Engineer: The target is a PilZ domain-containing protein from Methylobacteriaceae, with this sequence: MADWREAVSRGDRPARTPSPKRFRVMQQGRIVLGPEHLLPCIVRDLSPRGASLRLPRPTALPERFDLVIAGHELRTVAVQLRWQRADFAGVTFLPRD

The starting binder is this nanobody: QVQLQESGGGLVQAGGSLRLSCAASGNIRNILLNGWYRQAPGKEREFVAGILVDGFPIYADSVKGRFTISRDNAKNTVYLQMNSLKPEDTAVYYCAVWRITRGKTRNIPIYWGQGTQVTVSS

How does it sit on the target?

Analyst: Every structure and outcome here is computed rather than measured. Numbering runs sequentially along each chain, without an antibody scheme. The binder's CDR1 lies against target Val32, Pro35, Leu38 and Leu74. CDR2 adds hydrophobic contacts and a salt bridge from binder Asp54 to target Arg30, while framework Phe47 covers target His72 to Leu74. CDR3 forms backbone hydrogen bonds to target Asp66.

Engineer: The first candidate changes binder Gly50 to Asp and Phe56 to Tyr, both in CDR2. Gly50 grazes target Leu74, and Phe56 rests on target Gln28. How does it fare?

Analyst: It ranks far worse than the start, which remains our reference, the best design so far. No reliable pose emerges. A carboxylate beside target Leu74 may be costly to bury, though its effect can't be separated from the tyrosine's.

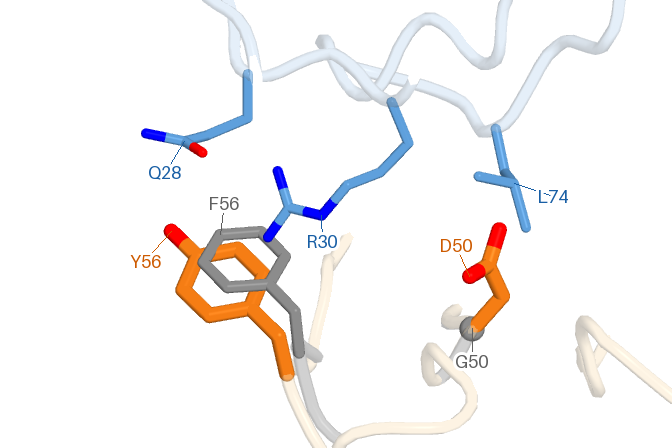
Binder Gly50 to Asp and Phe56 to Tyr are overlaid on the earlier pose, with old side chains gray, new ones orange, and target Gln28, Arg30 and Leu74 blue. Here and below, any dashes link polar atoms that lie close in one sampled model; the text counts only contacts that most of the models share.

Engineer: What about binder Gly50 to Ser, Leu52 to Tyr and Ile58 to Val? In CDR2, Leu52 touches target Arg30, Ile58 meets target Ala70 and Leu74, and Gly50 sits by that same leucine.

Analyst: This is a much poorer predicted binder, with no dependable placement. Both candidates that give position 50 a side chain lose heavily, so space there may be tight, but neither changes it alone.

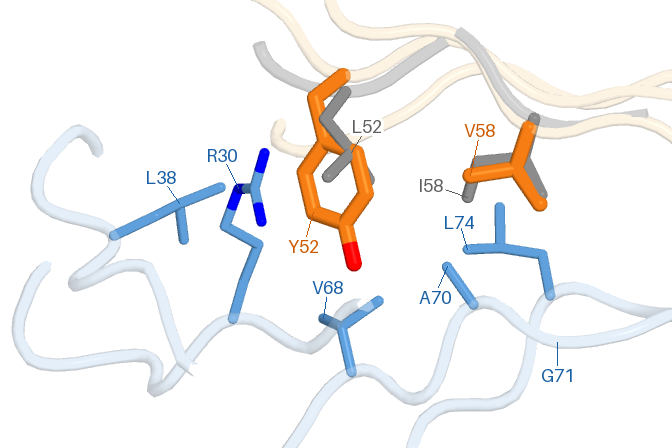
Binder Leu52 to Tyr and Ile58 to Val are overlaid on the earlier pose, near target Arg30, Ala70 and Leu74.

Engineer: In CDR1, binder Asn30 touches target Pro35, and binder Leu32 touches target Val32 and Leu38. What comes of Asn30 to Tyr with Leu32 to Met?

Analyst: It ranks about the same, so the reference stays. Both keep their contacts, while the tyrosine adds target Glu36 and the methionine adds target Val68. Touching more surface doesn't necessarily improve a design.

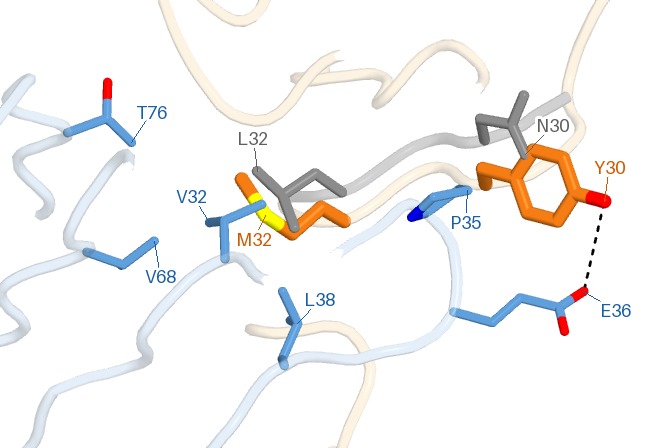
Binder Asn30 to Tyr and Leu32 to Met appear with target Val32, Pro35, Glu36, Leu38 and Val68.

Engineer: Take binder Leu32 to Ile, Phe56 to Gly and Asn107 to Ser. The leucine meets target Val32 and Leu38, and the phenylalanine target Gln28. The CDR3 asparagine touches target Arg96 and Asp97 and makes a backbone hydrogen bond to target Asp66.

Analyst: The combination ranks worse. Its pose is too uncertain for contacts to show which edit is responsible.

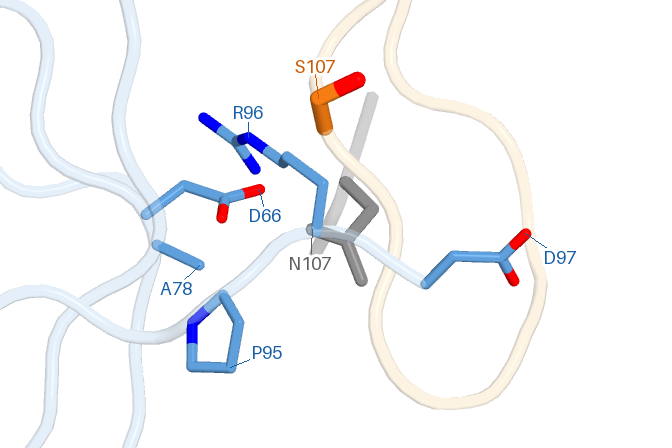
Binder Asn107 to Ser is shown near target Asp66, Arg96 and Asp97.

Engineer: And binder Leu33 to Val with Lys104 to Gln? Leu33 in CDR1 lies against target Leu74, while Lys104 in CDR3 just brushes target Asp97.

Analyst: Predicted affinity is essentially unchanged, and neither edit is kept. The shorter valine hardly reaches target Leu74, and the glutamine has no lasting contact. The lysine's charge seems to matter little here.

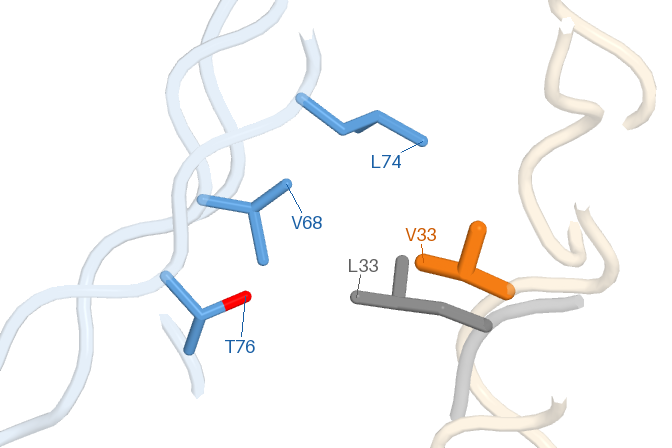
Binder Leu33 to Val is drawn with target Val68, Leu74 and Thr76.

Engineer: Binder Arg106 in CDR3 lies against target Arg64 and Phe65, putting two positive charges close together. What about Arg106 to Leu, plus binder Leu52 to His at the contact with target Arg30?

Analyst: The pair is computed to be strongly unfavorable, and no clear binding mode appears. Removing the like charge isn't sufficient in this combination. Histidine may be too polar at 52, or leucine may fit poorly at 106.

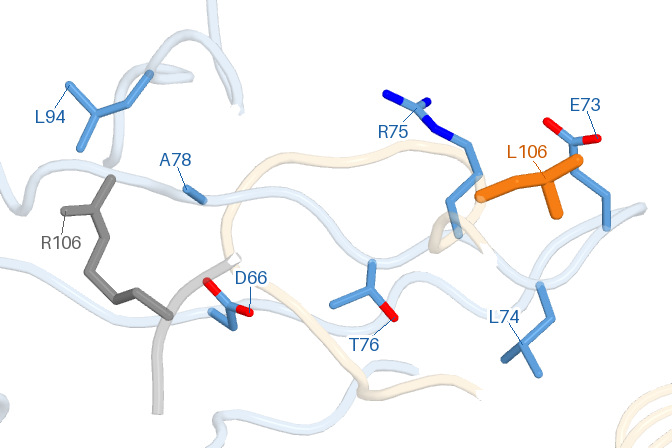
Binder Arg106 to Leu is overlaid on the earlier pose, with target Asp66, Thr76 and Ala78.

Engineer: Consider binder Leu32 to Ala and Ile108 to Glu. Leu32 covers target Val32 and Leu38. Ile108 in CDR3 rests on target Asp66 and forms a backbone hydrogen bond to it.

Analyst: Predicted affinity is lower, and the placement is uncertain. Plausibly, alanine gives up hydrophobic contact while glutamate brings a repelling charge toward target Asp66.

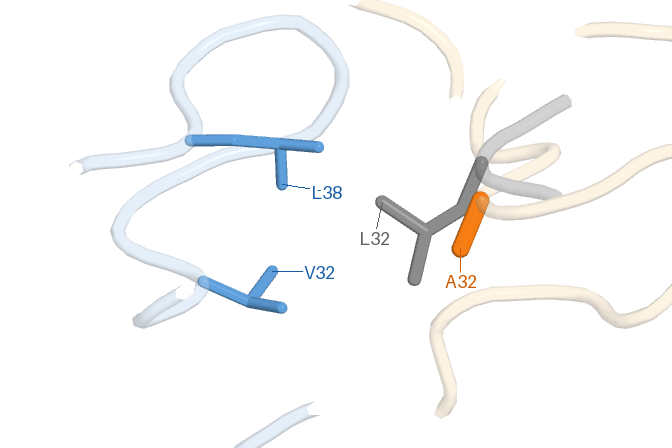
Binder Leu32 to Ala appears beside target Val32 and Leu38.

Engineer: How about binder Leu52 to Phe, Thr105 to Pro and Arg106 to Gly? Leu52 touches target Arg30, Thr105 skims target Val32, Gly34 and Asp66, and Arg106 adjoins target Arg64 and Phe65.

Analyst: This ranks better, and all three edits enter the reference. Binder Phe52 keeps target Arg30 and adds target Val68 and Ala70. The proline takes over the contact with target Arg64 and Phe65, and the glycine forms a backbone hydrogen bond to target Asp66. Broader hydrophobic coverage and relief of charge repulsion probably help, though no edit is isolated.

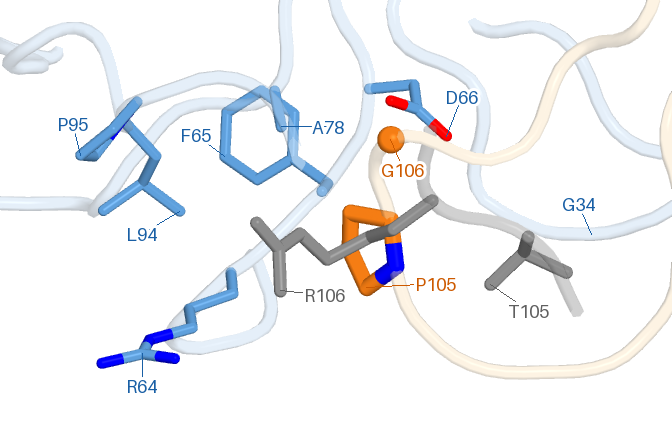
Binder Thr105 to Pro and Arg106 to Gly are shown with target Arg64, Phe65 and Asp66.

Engineer: Binder Asn30 touches target Pro35, and binder Ile100 in CDR3 touches target Val32 and Pro35. What do Asn30 to Asp and Ile100 to Asn do?

Analyst: The ranking is about level, so the reference holds. The aspartate keeps target Pro35 and gains a backbone hydrogen bond to target Glu36, but sits near its negative charge. The asparagine trades hydrophobic contact for a hydrogen bond to the backbone of target Gly34. Gains and costs may cancel.

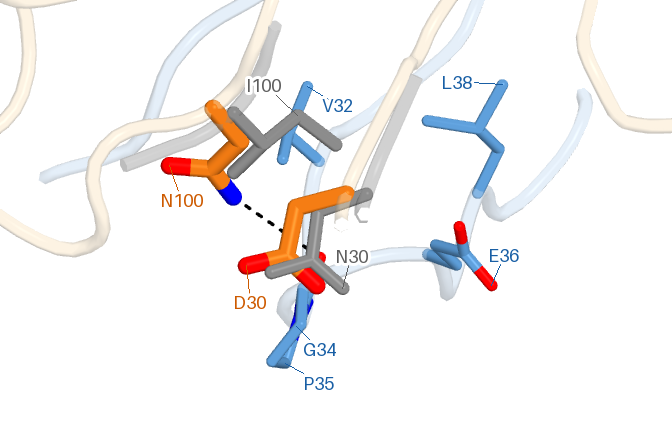
Binder Asn30 to Asp and Ile100 to Asn appear near target Gly34, Pro35 and Glu36.

Engineer: What about binder Leu32 to Ile and Ile58 to Val? Leu32 now meets target Leu38 and Val68, and Ile58 meets target Ala70 and Leu74.

Analyst: It is a better predicted binder and becomes the reference. The isoleucine keeps target Leu38 and the valine keeps target Ala70. Each touches less, so the contacts don't explain the gain. Both edits also occur in earlier losing candidates, a reminder that a group's outcome needn't apply to each member.

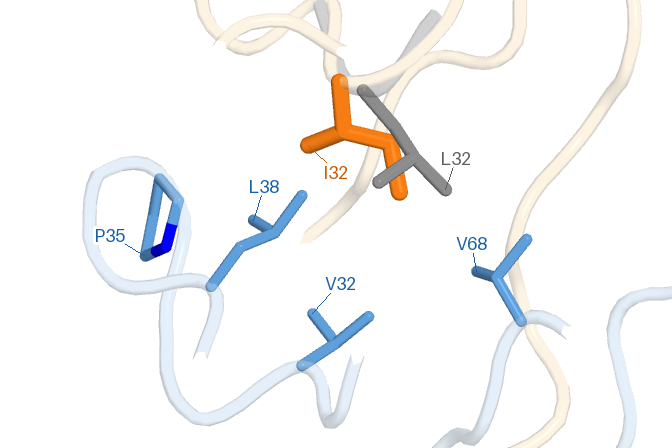
Binder Leu32 to Ile is drawn with target Val32, Leu38 and Val68.

Engineer: In CDR3, binder Trp98 rests on target Leu74, and binder Asn107 now only grazes target Asp66. How do Trp98 to Leu and Asn107 to Ser compare?

Analyst: They rank worse. The leucine scarcely reaches target Leu74 and Thr76, the serine stays marginal, and binder Val53 loses target Leu38. Losing the broad indole ring is the likelier cause, although serine may contribute.

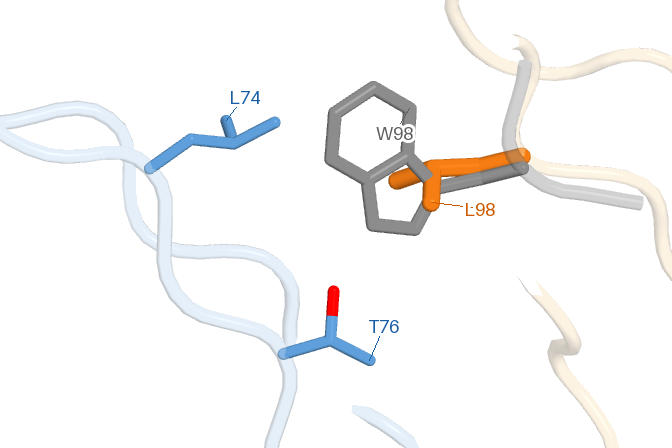
Binder Trp98 to Leu is shown beside target Leu74 and Thr76.

Engineer: Next are binder Asn30 to Met, Asp54 to Asn and Asn107 to Asp. Asn30 touches target Pro35, Asp54 pairs with target Arg30, and Asn107 brushes target Asp66.

Analyst: Predicted affinity is far lower. The pose shifts, none of the new residues holds a steady contact, and binder Phe52 loses target Ala70. Neutral asparagine can't preserve the salt bridge, and a new acid near target Asp66 may compound that loss.

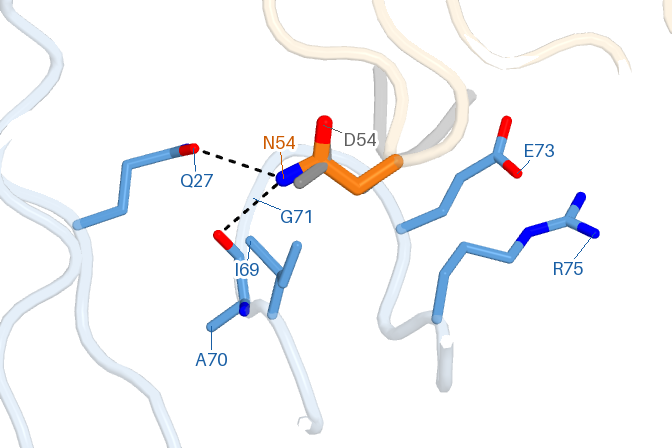
Binder Asp54 to Asn is shown with the old binder overlaid on the new pose, near target Gln27, Ala70 and Glu73.

Engineer: And binder Phe52 to Gln with Gly106 to Arg? The ring covers target Arg30, Val68 and Ala70, and the glycine has its backbone hydrogen bond to target Asp66.

Analyst: That ranks far worse, without a trustworthy pose. It probably sacrifices hydrophobic coverage while restoring repulsion with target Arg64.

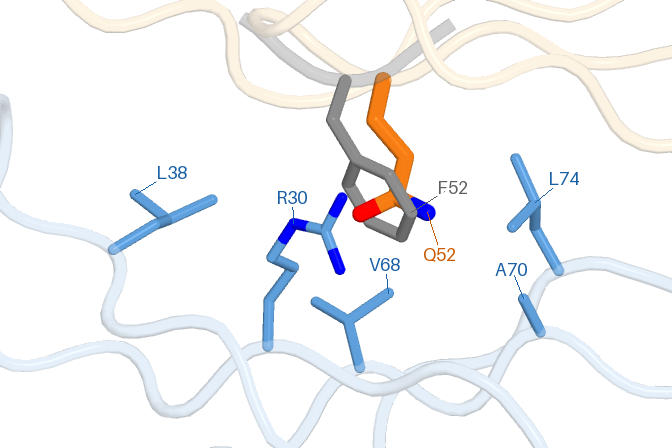
Binder Phe52 to Gln appears with target Arg30, Val68 and Ala70.

Engineer: From those same contacts, what about binder Phe52 to Tyr and Gly106 to Asn, plus Asp54 to Glu at the salt bridge with target Arg30?

Analyst: The set is computed to be very unfavorable, even though glutamate keeps the bridge. The tyrosine retains target Arg30 and Val68 but loses Ala70, and binder Val53 loses target Leu38. The asparagine makes only glancing contacts, without the backbone bond. A hydroxyl may suit the nonpolar patch poorly, and the loop may need glycine's flexibility.

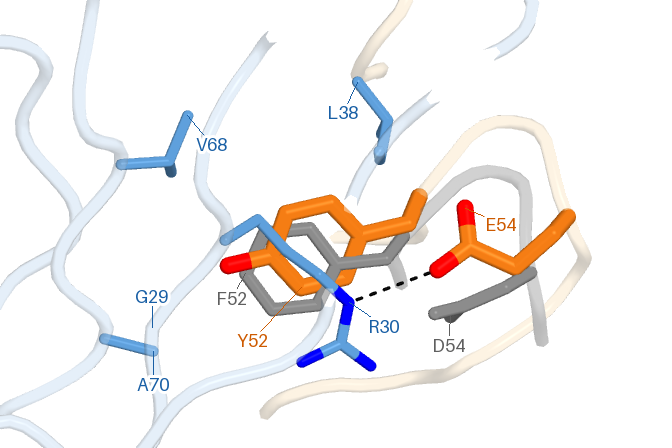
Binder Phe52 to Tyr and Asp54 to Glu are drawn with target Arg30, Val68 and Ala70.

Engineer: Binder Ile100 touches target Pro35, and binder Ile108 lies on target Asp66 and Thr76. What follows from Ile100 to Phe and Ile108 to Asp?

Analyst: It is a far poorer predicted binder. The phenylalanine spreads over target Val32, Gly34 and Pro35, but the aspartate sits near target Asp66, and binder Trp98 slips off target Leu74. Charge repulsion is a likely cause, consistent with the earlier glutamate at 108.

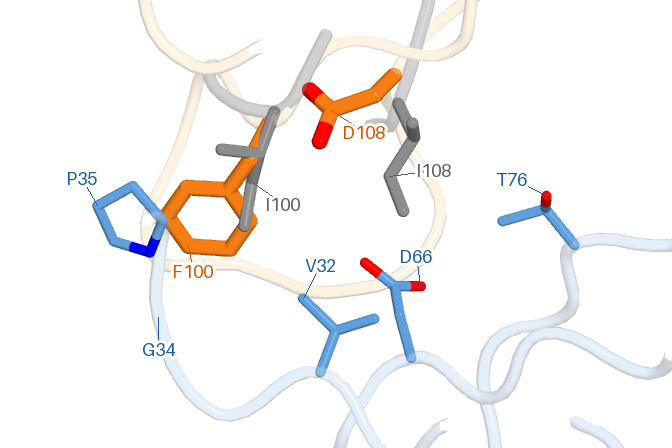
Binder Ile100 to Phe and Ile108 to Asp appear with target Val32, Pro35, Asp66 and Thr76.

Engineer: How about binder Leu33 to Ile and Gly106 to Tyr? Leu33 contacts target Leu74, and Gly106 has the backbone bond to target Asp66.

Analyst: It ranks worse. The isoleucine adds target Val68, but the tyrosine loses the hydrogen bond, and binder Pro105 leaves target Arg64 and Phe65. Bulk at 106 seems to disturb how this loop sits.

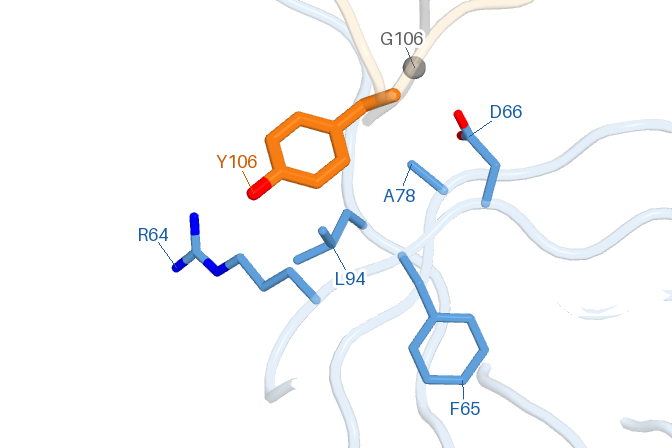
Binder Gly106 to Tyr is shown near target Arg64, Phe65 and Asp66.

Engineer: Take binder Phe56 to Gly and Pro105 to Ile. Phe56 lies on target Gln28 and Arg30, and Pro105 on target Arg64 and Phe65.

Analyst: Predicted affinity is higher, making this the reference. The isoleucine keeps proline's partners and adds target Ala78, while the glycine only skims target Arg30. Elsewhere, binder Ile32 gains target Val32, binder Arg102 gains target Pro35, and binder Phe52 trades target Ala70 for Leu38. Added hydrophobic reach at 105 may help, and the ring at 56 appears dispensable here.

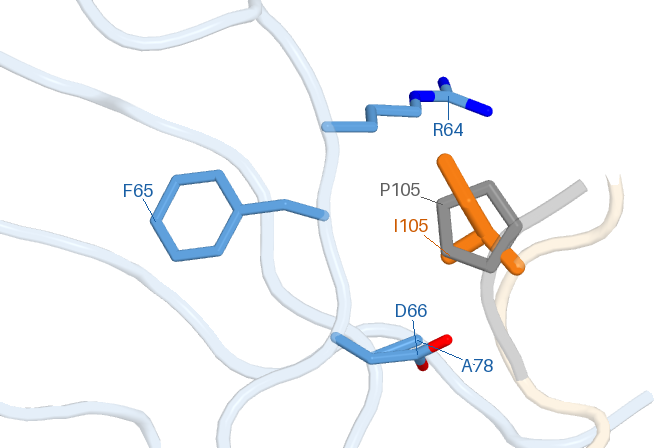
Binder Pro105 to Ile is drawn with target Arg64, Phe65 and Ala78.

Engineer: What about binder Val53 to Ile, Trp98 to Leu and Ile105 to Pro? Val53 touches target Leu38, Trp98 touches target Leu74, and Ile105 spans target Arg64, Phe65 and Ala78.

Analyst: This ranks far worse. Binder Ile53 adds target Glu36, but the leucine meets target Thr76 in place of Leu74, and the proline gives up target Ala78. Some contacts with target Val32, Gly34 and Pro35 also go, suggesting a looser fit overall.

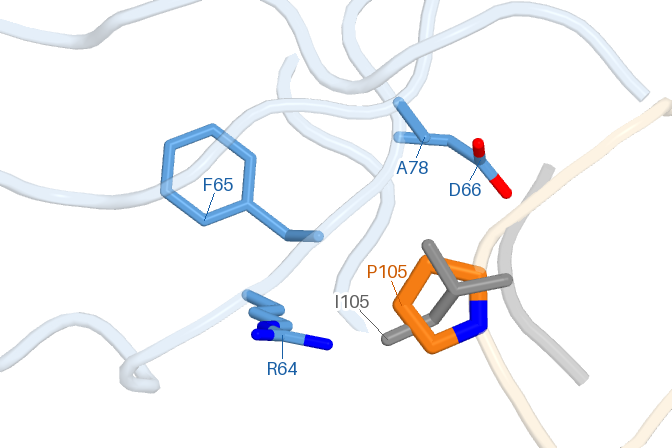
Binder Ile105 to Pro appears beside target Arg64, Phe65 and Ala78.

Engineer: And just binder Trp98 to Leu and Ile105 to Pro, starting from those same contacts?

Analyst: The pair is computed to be unfavorable, so the reference stands. The leucine does reach target Leu74, but the proline again loses target Ala78, and binder Arg102 leaves target Pro35. The drop is smaller than with Val53 to Ile included, suggesting that extra bulk at 53 carries its own cost in this background.

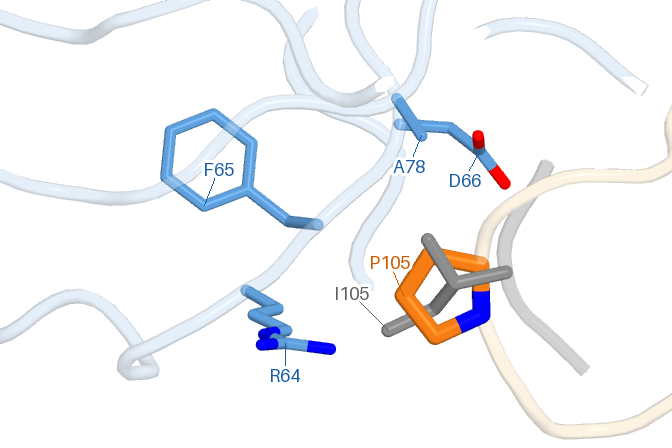
Binder Ile105 to Pro is shown with target Arg64, Phe65, Asp66 and Ala78.

Engineer: Which design is best overall?

Analyst: The current reference, which ranks far better than the start and has a confidently predicted interface. Its net edits are Leu32 to Ile, Leu52 to Phe, Phe56 to Gly, Ile58 to Val, Thr105 to Ile and Arg106 to Gly.

Its sequence is: QVQLQESGGGLVQAGGSLRLSCAASGNIRNIILNGWYRQAPGKEREFVAGIFVDGGPVYADSVKGRFTISRDNAKNTVYLQMNSLKPEDTAVYYCAVWRITRGKIGNIPIYWGQGTQVTVSS

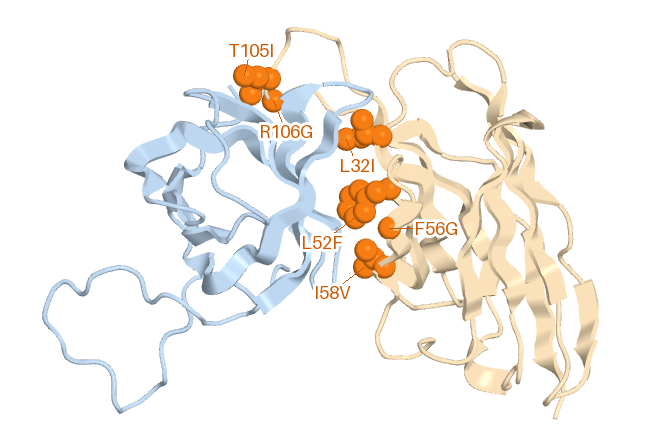
The whole final complex shows the target in pale blue and the binder in pale orange, with side chains that differ from the start as orange spheres.

Engineer: What does this target want from a binder?

Analyst: The predictions favor hydrophobic coverage of its strands and neighboring loops. Binder Phe52 spans target Arg30, Leu38 and Val68, and binder Leu33, Phe47 and Trp98 surround target Leu74. Branched nonpolar residues fill in: binder Ile32, Val53 and Ile100 around target Val32, Pro35 and Leu38, binder Val58 on target Ala70, and binder Ile105 on target Arg64, Phe65 and Ala78.

They also favor an acid at binder 54 for target Arg30, with glycine at binder 106 for the backbone bond to target Asp66 and nonpolar Ile108 alongside. They disfavor acids at binder 107 or 108, polar groups at 52, side chains at 50 or 106, more bulk at 53 and a smaller residue at 98. Because the edits come in groups, most of these preferences remain inferences.